# Mutations in an antibody Fv directed at toxin RelG

The target is toxin RelG from Actinomycetes, with the sequence: MTWDVRFSDAALRGLDRLPVRIAQAVIEFITRTLPENPLRMSKPLQRDFEGLRSARRGDYRVFFSLNEEAGTLLVVRIAHRRDAYRPPAPTA

The starting Fv, numbered sequentially along each chain, is: VH: QITLKESGPTLVKPTQTLTLTCTFSGFSLSTDDVSLSWIRQPPGKALEWLASIYDDDEIVYNPSLKSRLTVTKDTSKNQVVLTMTNMDPVDTATYYCARYRAYSFDYWGQGTLVTVSS VL: DIQMTQSPSSLSTSVGDRVTITCRASQDVLNWLAWYQQKPGKAPKLLIYDASKLQSGVASRFSGSGSGTDFTFTISSLQPEDVATYFCQQAFSSRITFGQGTKLEIK

Here is the predicted structure of the unmutated complex.
């Protein structure tokens, strides 16, 4: 079963700020690998980030939510691990 | 019902500053993944994106024009204002404001032709 | 920036004919591509989003296909009211870019 991948506008702006090679690698992970088993390939976030999950691709973190009813994987943040957990939590 | 309308001067002299106002209704820029963009079209030519303002108040400018552009908003009036400095005859175009949602521009204003000449 | 190149630049054909217009992106834009119709003196009208999805209220003779870098827009049977300029727009980058347009006329 494959999830329909969507990006928030904020996540897309985050991608545009990354070096091209990094952005391409992260997009390939998000669109090809992560949707195959998003629960296995990520961990739930807590506290201010509750309701989101984090997946890892190298030094980068992908924050996303799942809508099982719609079959949608919504990416809300893409950032280097040292910046990814900065408040405020991203919204969809 | 969603509407957008551009207003401002139709004739500007070279070097002057252009100020255009987009008045919108039927949606909010502060909710959902919705943004508003300014786009221009010189007569007979392709559309050129100028700037976008997003629901989190981030603004993105076309890099080739960034030094000349400023976008502000007034949520109490449902207005977004574009300011473009140092106008030149090559800037003659129809200027549109448009709503961006789900990766496309689903609602457009009627556009306003701005002519830059001495 | 992502450059969008359309082909042909203009096209003249007969009512009832099948019309095909292509759009090529300078890099992979997934399926995030939109098609617009613009009549003289009017604002653009969204026809197709996500490469192939028909916008609400748009006639079913309009369709789109493709992904990645190569996209196709089709009018299955040209009608007189379809005389317009058609263009694509990529949504992969927040720095939005448009195709230069294809002018469609009737013989």
């Amino acid at each position: 079963m494959t999830w329909d991948v969507r990006f928030s506008d904020a996540a897309l702006r985050g991608l545009d700020r990354l070096p091209v090679r990094i952005a391409q690698a992260v997009i390939e992970f998000i669109t090809r690998t992560l949707p195959e088993n998003p629960l296995r390939m990520s961990k739930p976030l807590q506290r201010d980030f509750e309701g989101l999950r984090s997946a890892r691709r190298g030094d980068y973190r992908v924050f996303f939510s799942l809508n099982e009813e719609a079959g949608t994987l919504l990416v809300v943040r893409i950032a280097h691990r040292r910046d990814a957990y900065r408040p405020p939590a991203p919204t969809a | 019902q969603i509407t957008l309308k551009e207003s401002g001067p139709t004739l500007v002299k070279p070097t002057q500053t252009l100020t255009l106002t987009c008045t919108f209704s039927g949606f909010s820029l502060s909710t959902d993944d919705v943004s508003l963009s300014w786009i221009r079209q010189p007569p007979g030519k392709a559309l050129e994106w100028l700037a976008s303002i997003y629901d989190d108040d981030e603004i993105v400018y076309n890099p080739s024009l960034k030094s000349r552009l400023t976008v502000t908003k007034d949520t109490s009036k449902n207005q977004v204002v574009l300011t473009m400095t140092n106008m030149d005859p090559v800037d003659t175009a129809t200027y549109y404001c448009a709503r961006y949602r789900a990766y496309s521009f689903d609602y457009w204003g009627q556009g306003t032709l701005v002519t830059v000449s001495s | 920036d992502i450059q969008m190149t359309q082909s042909p630049s203009s096209l003249s054909t007969s009512v009832g004919d099948r019309v095909t217009i292509t759009c090529r992106a300078s890099q992979d834009v997934l399926n995030w591509l939109a098609w617009y119709q613009q009549k003289p003196g009017k604002a653009p009208k969204l026809l197709i989003y996500d490469a192939s999805k028909l916008q609400s209220g748009v006639a079913s003779r309009f369709s789109g296909s493709g992904s990645g870098t190569d996209f196709t827009f089709t009018i299955s049977s040209l009608q007189p009211e379809d005389v317009a300029t058609y263009f694509c727009q990529q949504a992969f980058s927040s720095r939005i870019t448009f195709g230069q347009g294809t002018k469609l006329e009737i013989k």

All structures and binding effects described here are computed predictions, and experiments might show otherwise.

## Round 1: light K53→D

The light K53→D variant is predicted to bind the target worse than the starting Fv, which serves as the first working design. The mutation reverses a charge in CDR-L2, replacing a long, flexible lysine with a short aspartate. Neither Fv can be placed on the target reliably, so the decline cannot be traced to a contact. Light K53 is retained.

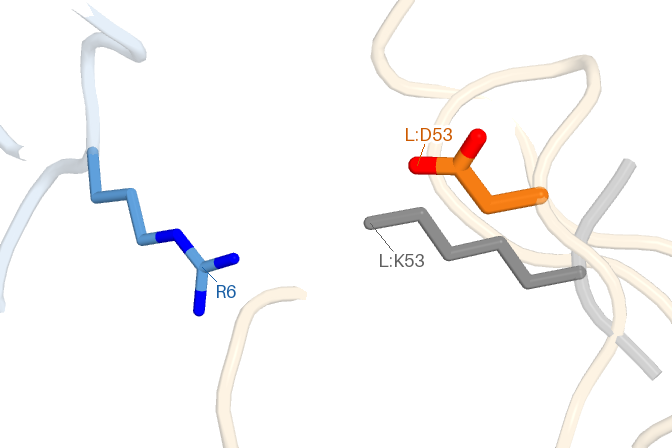
Light K53→D is shown with target R6, with the old side chain in gray, the new one in orange and the target in blue. Dashes in these pictures mark polar contacts in a single prediction; the discussion ignores those that don't recur across predictions.

## Round 2: light R95→V

In the presence of light R95→V, modelled binding to the target appears diminished. This CDR-L3 position gives up a positive charge and the ability to donate side-chain hydrogen bonds, receiving a small, branched hydrocarbon in return. The binding geometry is uncertain both before and after the mutation, which leaves open whether charge or size matters more. The arginine stays.

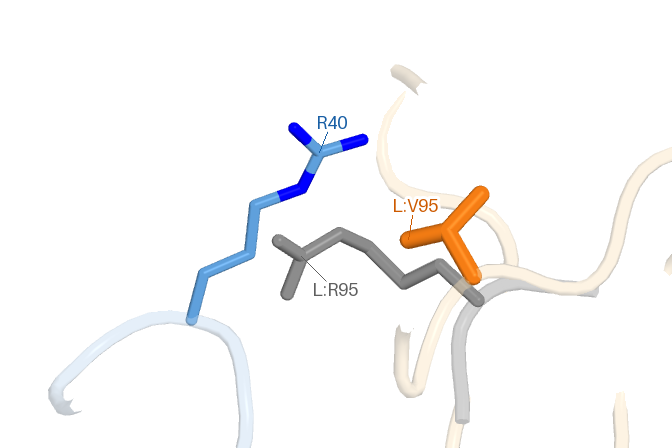
Light R95→V is shown with target R40, the old binder being superposed on the new pose.

## Round 3: light S94→M

Light S94→M is expected to lower affinity for the target. Also in CDR-L3, it exchanges a small side chain bearing a hydroxyl for a longer, largely nonpolar one. Methionine offers more surface for packing but is a poor hydrogen-bonding partner. Without a dependable model of either complex, the role of that trade is unknown, and the working design keeps serine.

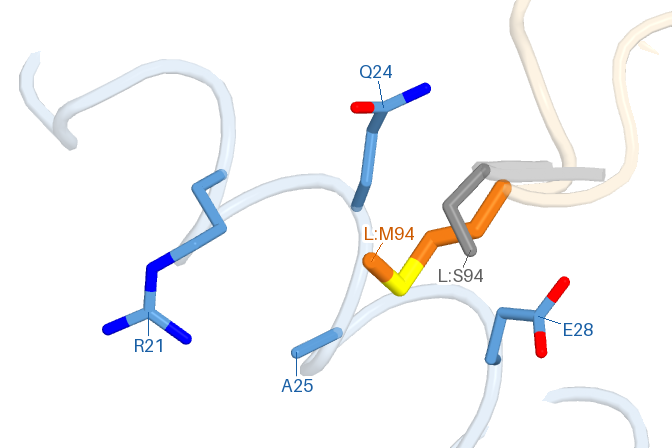
Light S94→M is shown with target R21, Q24, A25 and E28, with the old binder overlaid on the new pose.

## Round 4: heavy E58→Y

Introducing heavy E58→Y into the binder lowers its predicted affinity for the target. CDR-H2 loses a negative charge and acquires a bulky aromatic ring. The Fv still lacks a well-defined position on RelG, so no particular interaction accounts for the result. The mutation is set aside.

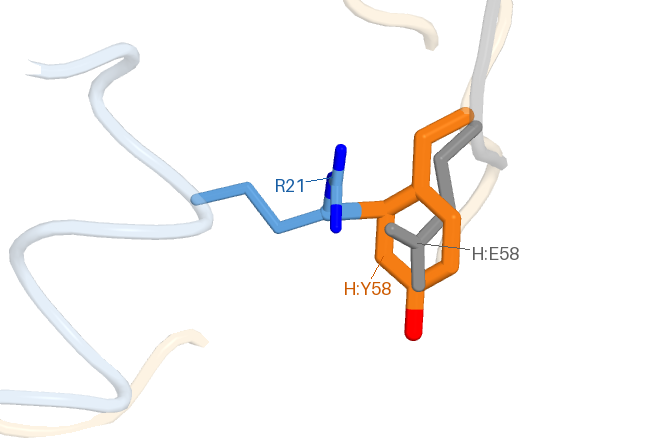
Heavy E58→Y is shown with target R21, after the old binder is aligned to the new pose.

## Round 5: heavy Y100→S

Of the working design and the heavy Y100→S variant, the better predicted binder is the working design. The mutation removes an aromatic ring from CDR-H3. Such rings can support a loop's shape as well as touch an antigen, but both complexes are too uncertain to establish either role. Heavy Y100 remains.

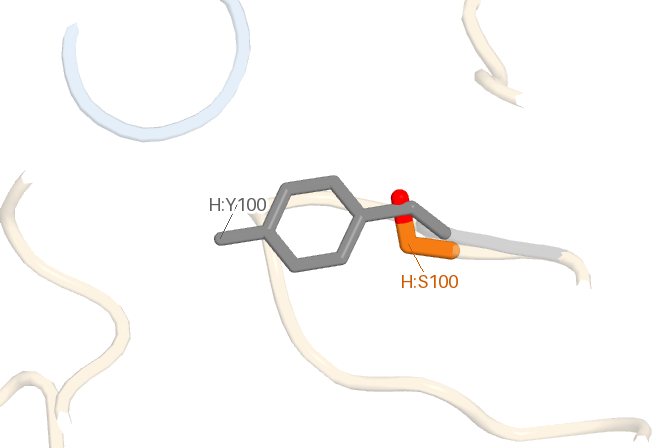
Heavy Y100→S is shown with the old binder superposed on the new pose and no target residue near enough to draw.

## Round 6: light W32→M

With light W32→M in place, the target is predicted to be engaged far better than by the working design. With tryptophan at this CDR-L1 position, the Fv has no reliable placement. With methionine it adopts a defined pose, in which light M32 rests against L12 on a target helix.

Methionine is a natural partner for leucine, since it is nonpolar and can bend to follow a neighbouring surface. One plausible reading is that the large, rigid tryptophan obstructs a close approach that the slimmer side chain permits, although no such clash can be demonstrated without a trustworthy earlier pose. Light M32 is carried forward in the working design.

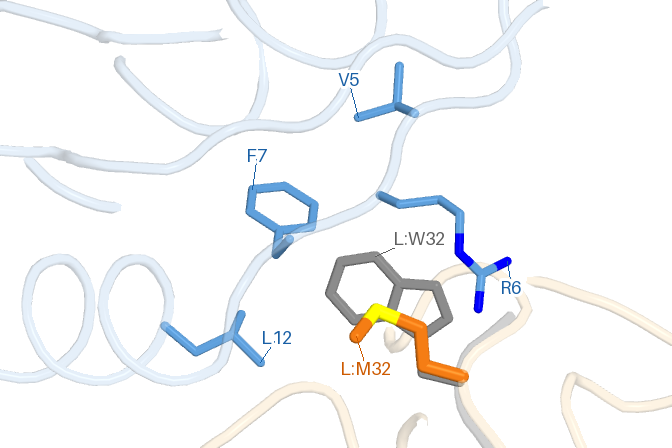
Light W32→M is shown with target V5, R6, F7 and L12.

## Round 7: heavy Y54→V

The heavy Y54→V variant binds the target far worse, according to the prediction. In the working design, this CDR-H2 tyrosine lies against target D9 and R13, which are about one helical turn apart. With valine, the complex no longer has a dependable geometry.

A tyrosine ring is broad enough to span neighbouring turns of a helix, and its face suits the long side chain of arginine. Valine probably lacks the reach to do the same, suggesting that nonpolar character alone is insufficient here. The tyrosine is kept.

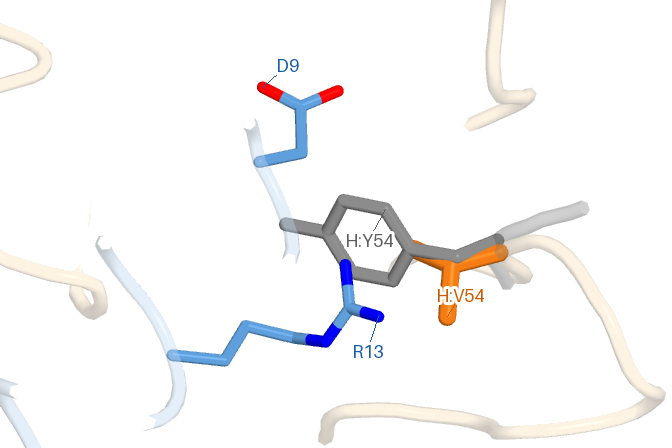
Heavy Y54→V is shown with target D9 and R13, the variant being overlaid on the earlier design's pose.

## Round 8: light R95→Y

In the presence of light R95→Y, computed binding appears greatly diminished. The arginine only grazes target D16 in the working design, yet the tyrosine variant cannot be positioned with any certainty.

So slight a contact does not explain so large a loss. The arginine may provide a favorable charge near the target aspartate, or it may help to hold CDR-L3 in shape. Valine also fares worse at this position in round 2, which is compatible with either idea and proves neither. Light R95 again stays.

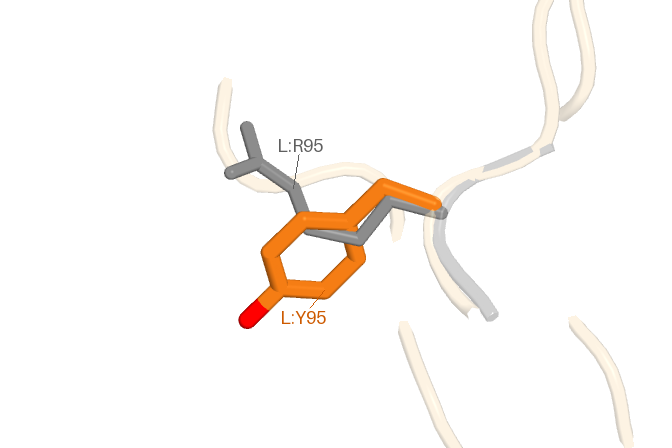
Light R95→Y is shown on the earlier design's pose, with no target residue close enough to be drawn.

## Round 9: heavy E58→D

Heavy E58→D is expected to raise affinity for the target. The glutamate lies against target R13 and forms salt bridges with target R13 and R17, and the aspartate preserves these same interactions.

Because the partners are unchanged, the contacts alone do not explain the gain. Aspartate is shorter by one methylene group and has less conformational freedom to lose on binding, so it may present the same negative charge at lower cost or in a better position. Heavy D58 joins light M32 in the working design.

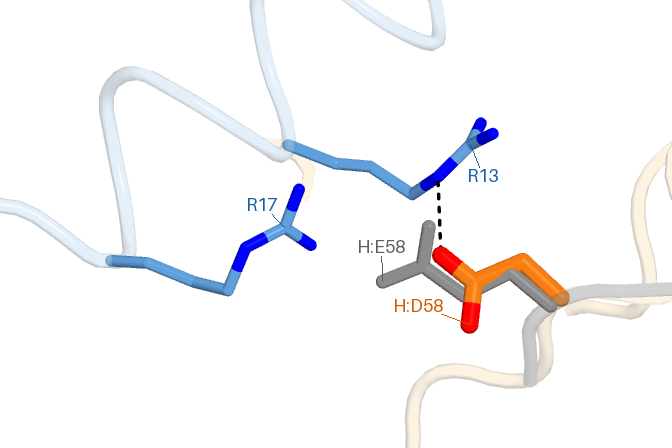
Heavy E58→D is shown with target R13 and R17.

## Round 10: heavy D58→I

Introducing heavy D58→I sharply lowers the binder's predicted affinity. The aspartate pairs with target R13 and R17, whereas the isoleucine variant has no well-determined binding mode.

Isoleucine cannot form salt bridges, and in the existing pose it would set a branched hydrocarbon beside positively charged groups. Loss of the acid is therefore a likely cause, although this mutation changes shape as well as charge. The working design retains heavy D58.

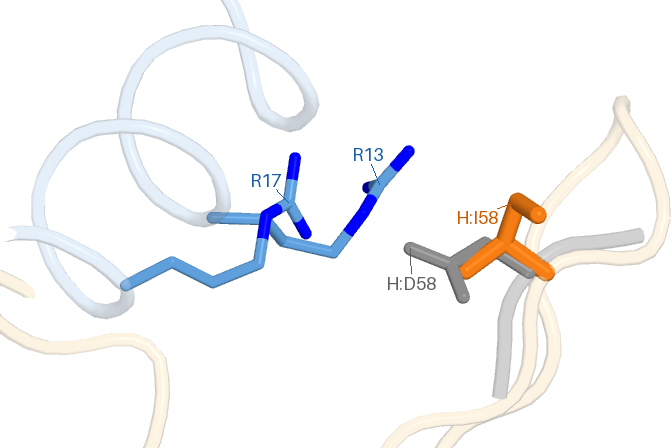
Heavy D58→I is shown with target R13 and R17, after the variant is aligned to the earlier design's pose.

## Round 11: heavy D58→A

Between the working design and the heavy D58→A variant, the better predicted binder is the working design, by a wide margin. Alanine makes only glancing contact with target R13, the salt bridges to target R13 and R17 disappear, and the Fv shifts on the target.

Since a small side chain also does poorly, excess bulk cannot be the common explanation at this position. Tyrosine, isoleucine and alanine each rank below the acidic residue they replace, and the simplest inference is that this site needs a negative charge. Aspartate remains in place.

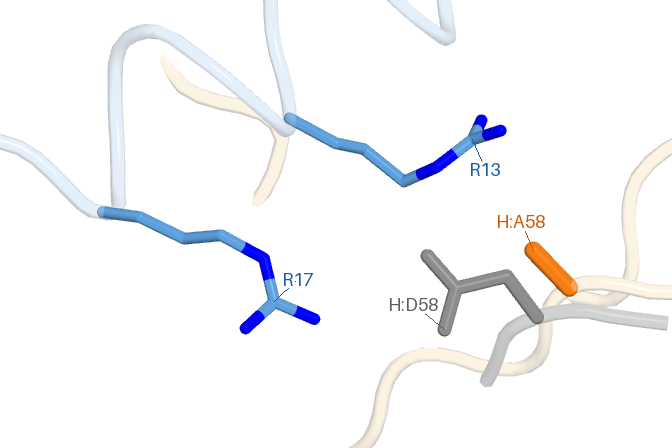
Heavy D58→A is shown with target R13 and R17.

## Round 12: light F92→L

With light F92→L in place, modelled engagement of the target is better than for the working design. The CDR-L3 phenylalanine contacts the helical target residues L15 and I27, while leucine keeps only I27. Elsewhere, heavy Y103 comes to rest against target L12 and light L30 against target I27, and heavy D58 gives up its salt bridge with target R17.

The smaller side chain may let neighbouring loops settle more closely onto the target's nonpolar surface, so that the interface improves even as the mutated residue touches less. The result also suggests that the bridge to target R17 is dispensable in this arrangement. Light L92 enters the working design.

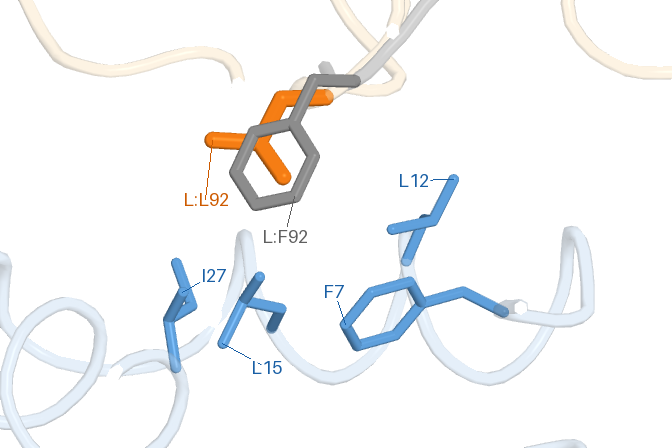
Light F92→L is shown with target F7, L12, L15 and I27.

## Round 13: heavy D56→F

The heavy D56→F variant is predicted to bind the target far worse. This CDR-H2 aspartate forms a salt bridge with target R13, and with phenylalanine in its place no reliable pose remains.

An aromatic ring can stack against arginine, but it cannot neutralize the charge, and it needs considerably more room. Heavy D56 and D58 seem to act together as an acidic site for target R13, with neither sufficient alone, though crowding by the ring could also contribute. Heavy D56 is retained.

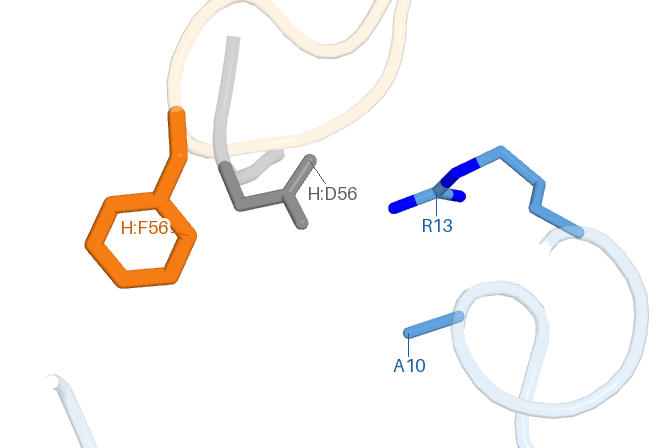
Heavy D56→F is shown with target A10 and R13, the variant being superposed on the earlier design's pose.

## Round 14: light D50→Y

In the presence of light D50→Y, predicted binding appears diminished. The CDR-L2 aspartate forms a salt bridge with R6 on a target strand, and tyrosine replaces this with a hydrogen bond to the same residue. Heavy Y103 also loses its packing against target R6 and F7, while an unfavorable approach between heavy D33 and target D9, both negative, is relieved.

That relief apparently does not make up for the lost charge pair and aromatic packing. The larger side chain may keep the Fv from sitting closely against the strand. The working design keeps light D50.

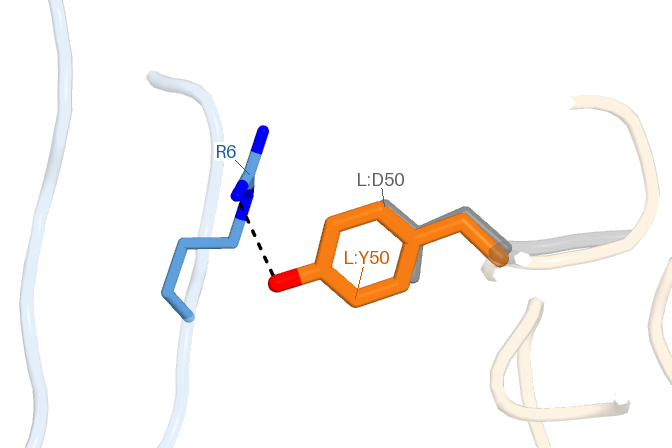
Light D50→Y is shown with target R6.

## Round 15: heavy D32→I

Heavy D32→I is expected to leave affinity for the target about the same. Neither aspartate nor isoleucine makes a persistent target contact from this CDR-H1 position. In the variant, the adjacent heavy D33 gains packing against target S8 and D9 and a hydrogen bond to the backbone of target D9.

These additions bring no evident benefit, showing that more contacts need not mean a better design. The position probably tolerates the change because its side chain does not engage the target directly. The mutation is not carried forward.

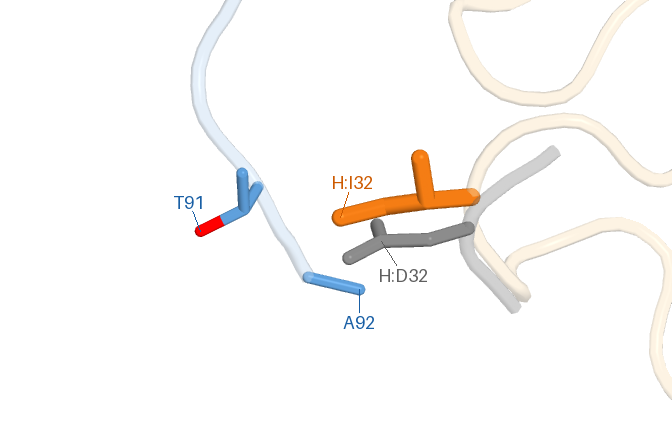
Heavy D32→I is shown with target T91 and A92.

## The resulting design and the preferences of RelG

The best design of the series combines light W32→M, heavy E58→D and light F92→L. It is predicted to bind far better than the starting Fv, and its interface is modelled with confidence.

Its sequence is: VH: QITLKESGPTLVKPTQTLTLTCTFSGFSLSTDDVSLSWIRQPPGKALEWLASIYDDDDIVYNPSLKSRLTVTKDTSKNQVVLTMTNMDPVDTATYYCARYRAYSFDYWGQGTLVTVSS VL: DIQMTQSPSSLSTSVGDRVTITCRASQDVLNMLAWYQQKPGKAPKLLIYDASKLQSGVASRFSGSGSGTDFTFTISSLQPEDVATYFCQQALSSRITFGQGTKLEIK

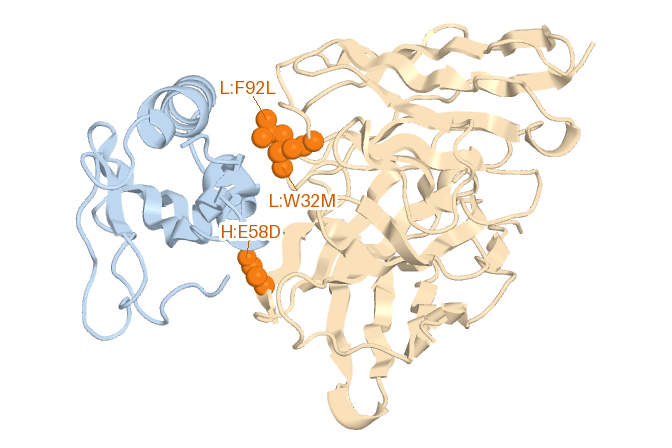
The whole final complex is shown with the target in pale blue, the binder in pale orange and the side chains that differ from the start as orange spheres.

The predictions favor a binder that surrounds target R13 with acidic and aromatic side chains. Heavy D56 and D58 form salt bridges with this arginine, while heavy Y54 and V60 lie against it. Aspartate is preferred to glutamate at heavy position 58. Nearby, light S93 and the backbone of light S94 hydrogen-bond to target D16, and light S94 also bonds to the backbone of target R13, which suggests that small polar residues suit this stretch of CDR-L3.

Against the nonpolar surface of target F7, L12 and I27, the predictions favor medium-sized hydrophobic side chains on the light chain: methionine over tryptophan at position 32, which gives the largest gain, and leucine over phenylalanine at position 92. Light L30 extends this packing to target T31. Heavy Y103 covers target R6, F7 and L12 and hydrogen-bonds to the backbone of target F7, although neither it nor light L30 is tested by mutation. Target R6 is served better by aspartate than by tyrosine at light position 50.

Like charges remain close between heavy D33 and target D9, and between light K53 and target R6. Nothing here shows that removing them would help, and light K53→D ranks worse in the poorly defined starting complex.

The predictions thus argue against removing the acids at heavy 56, heavy 58 or light 50, shrinking heavy Y54, or placing large aromatics at light 32 and 92. They also argue against replacing light R95, however marginal its contact looks. The favored binder meets target R6 and R13 with carboxylates and covers the adjoining nonpolar surface with side chains flexible enough to fit it closely.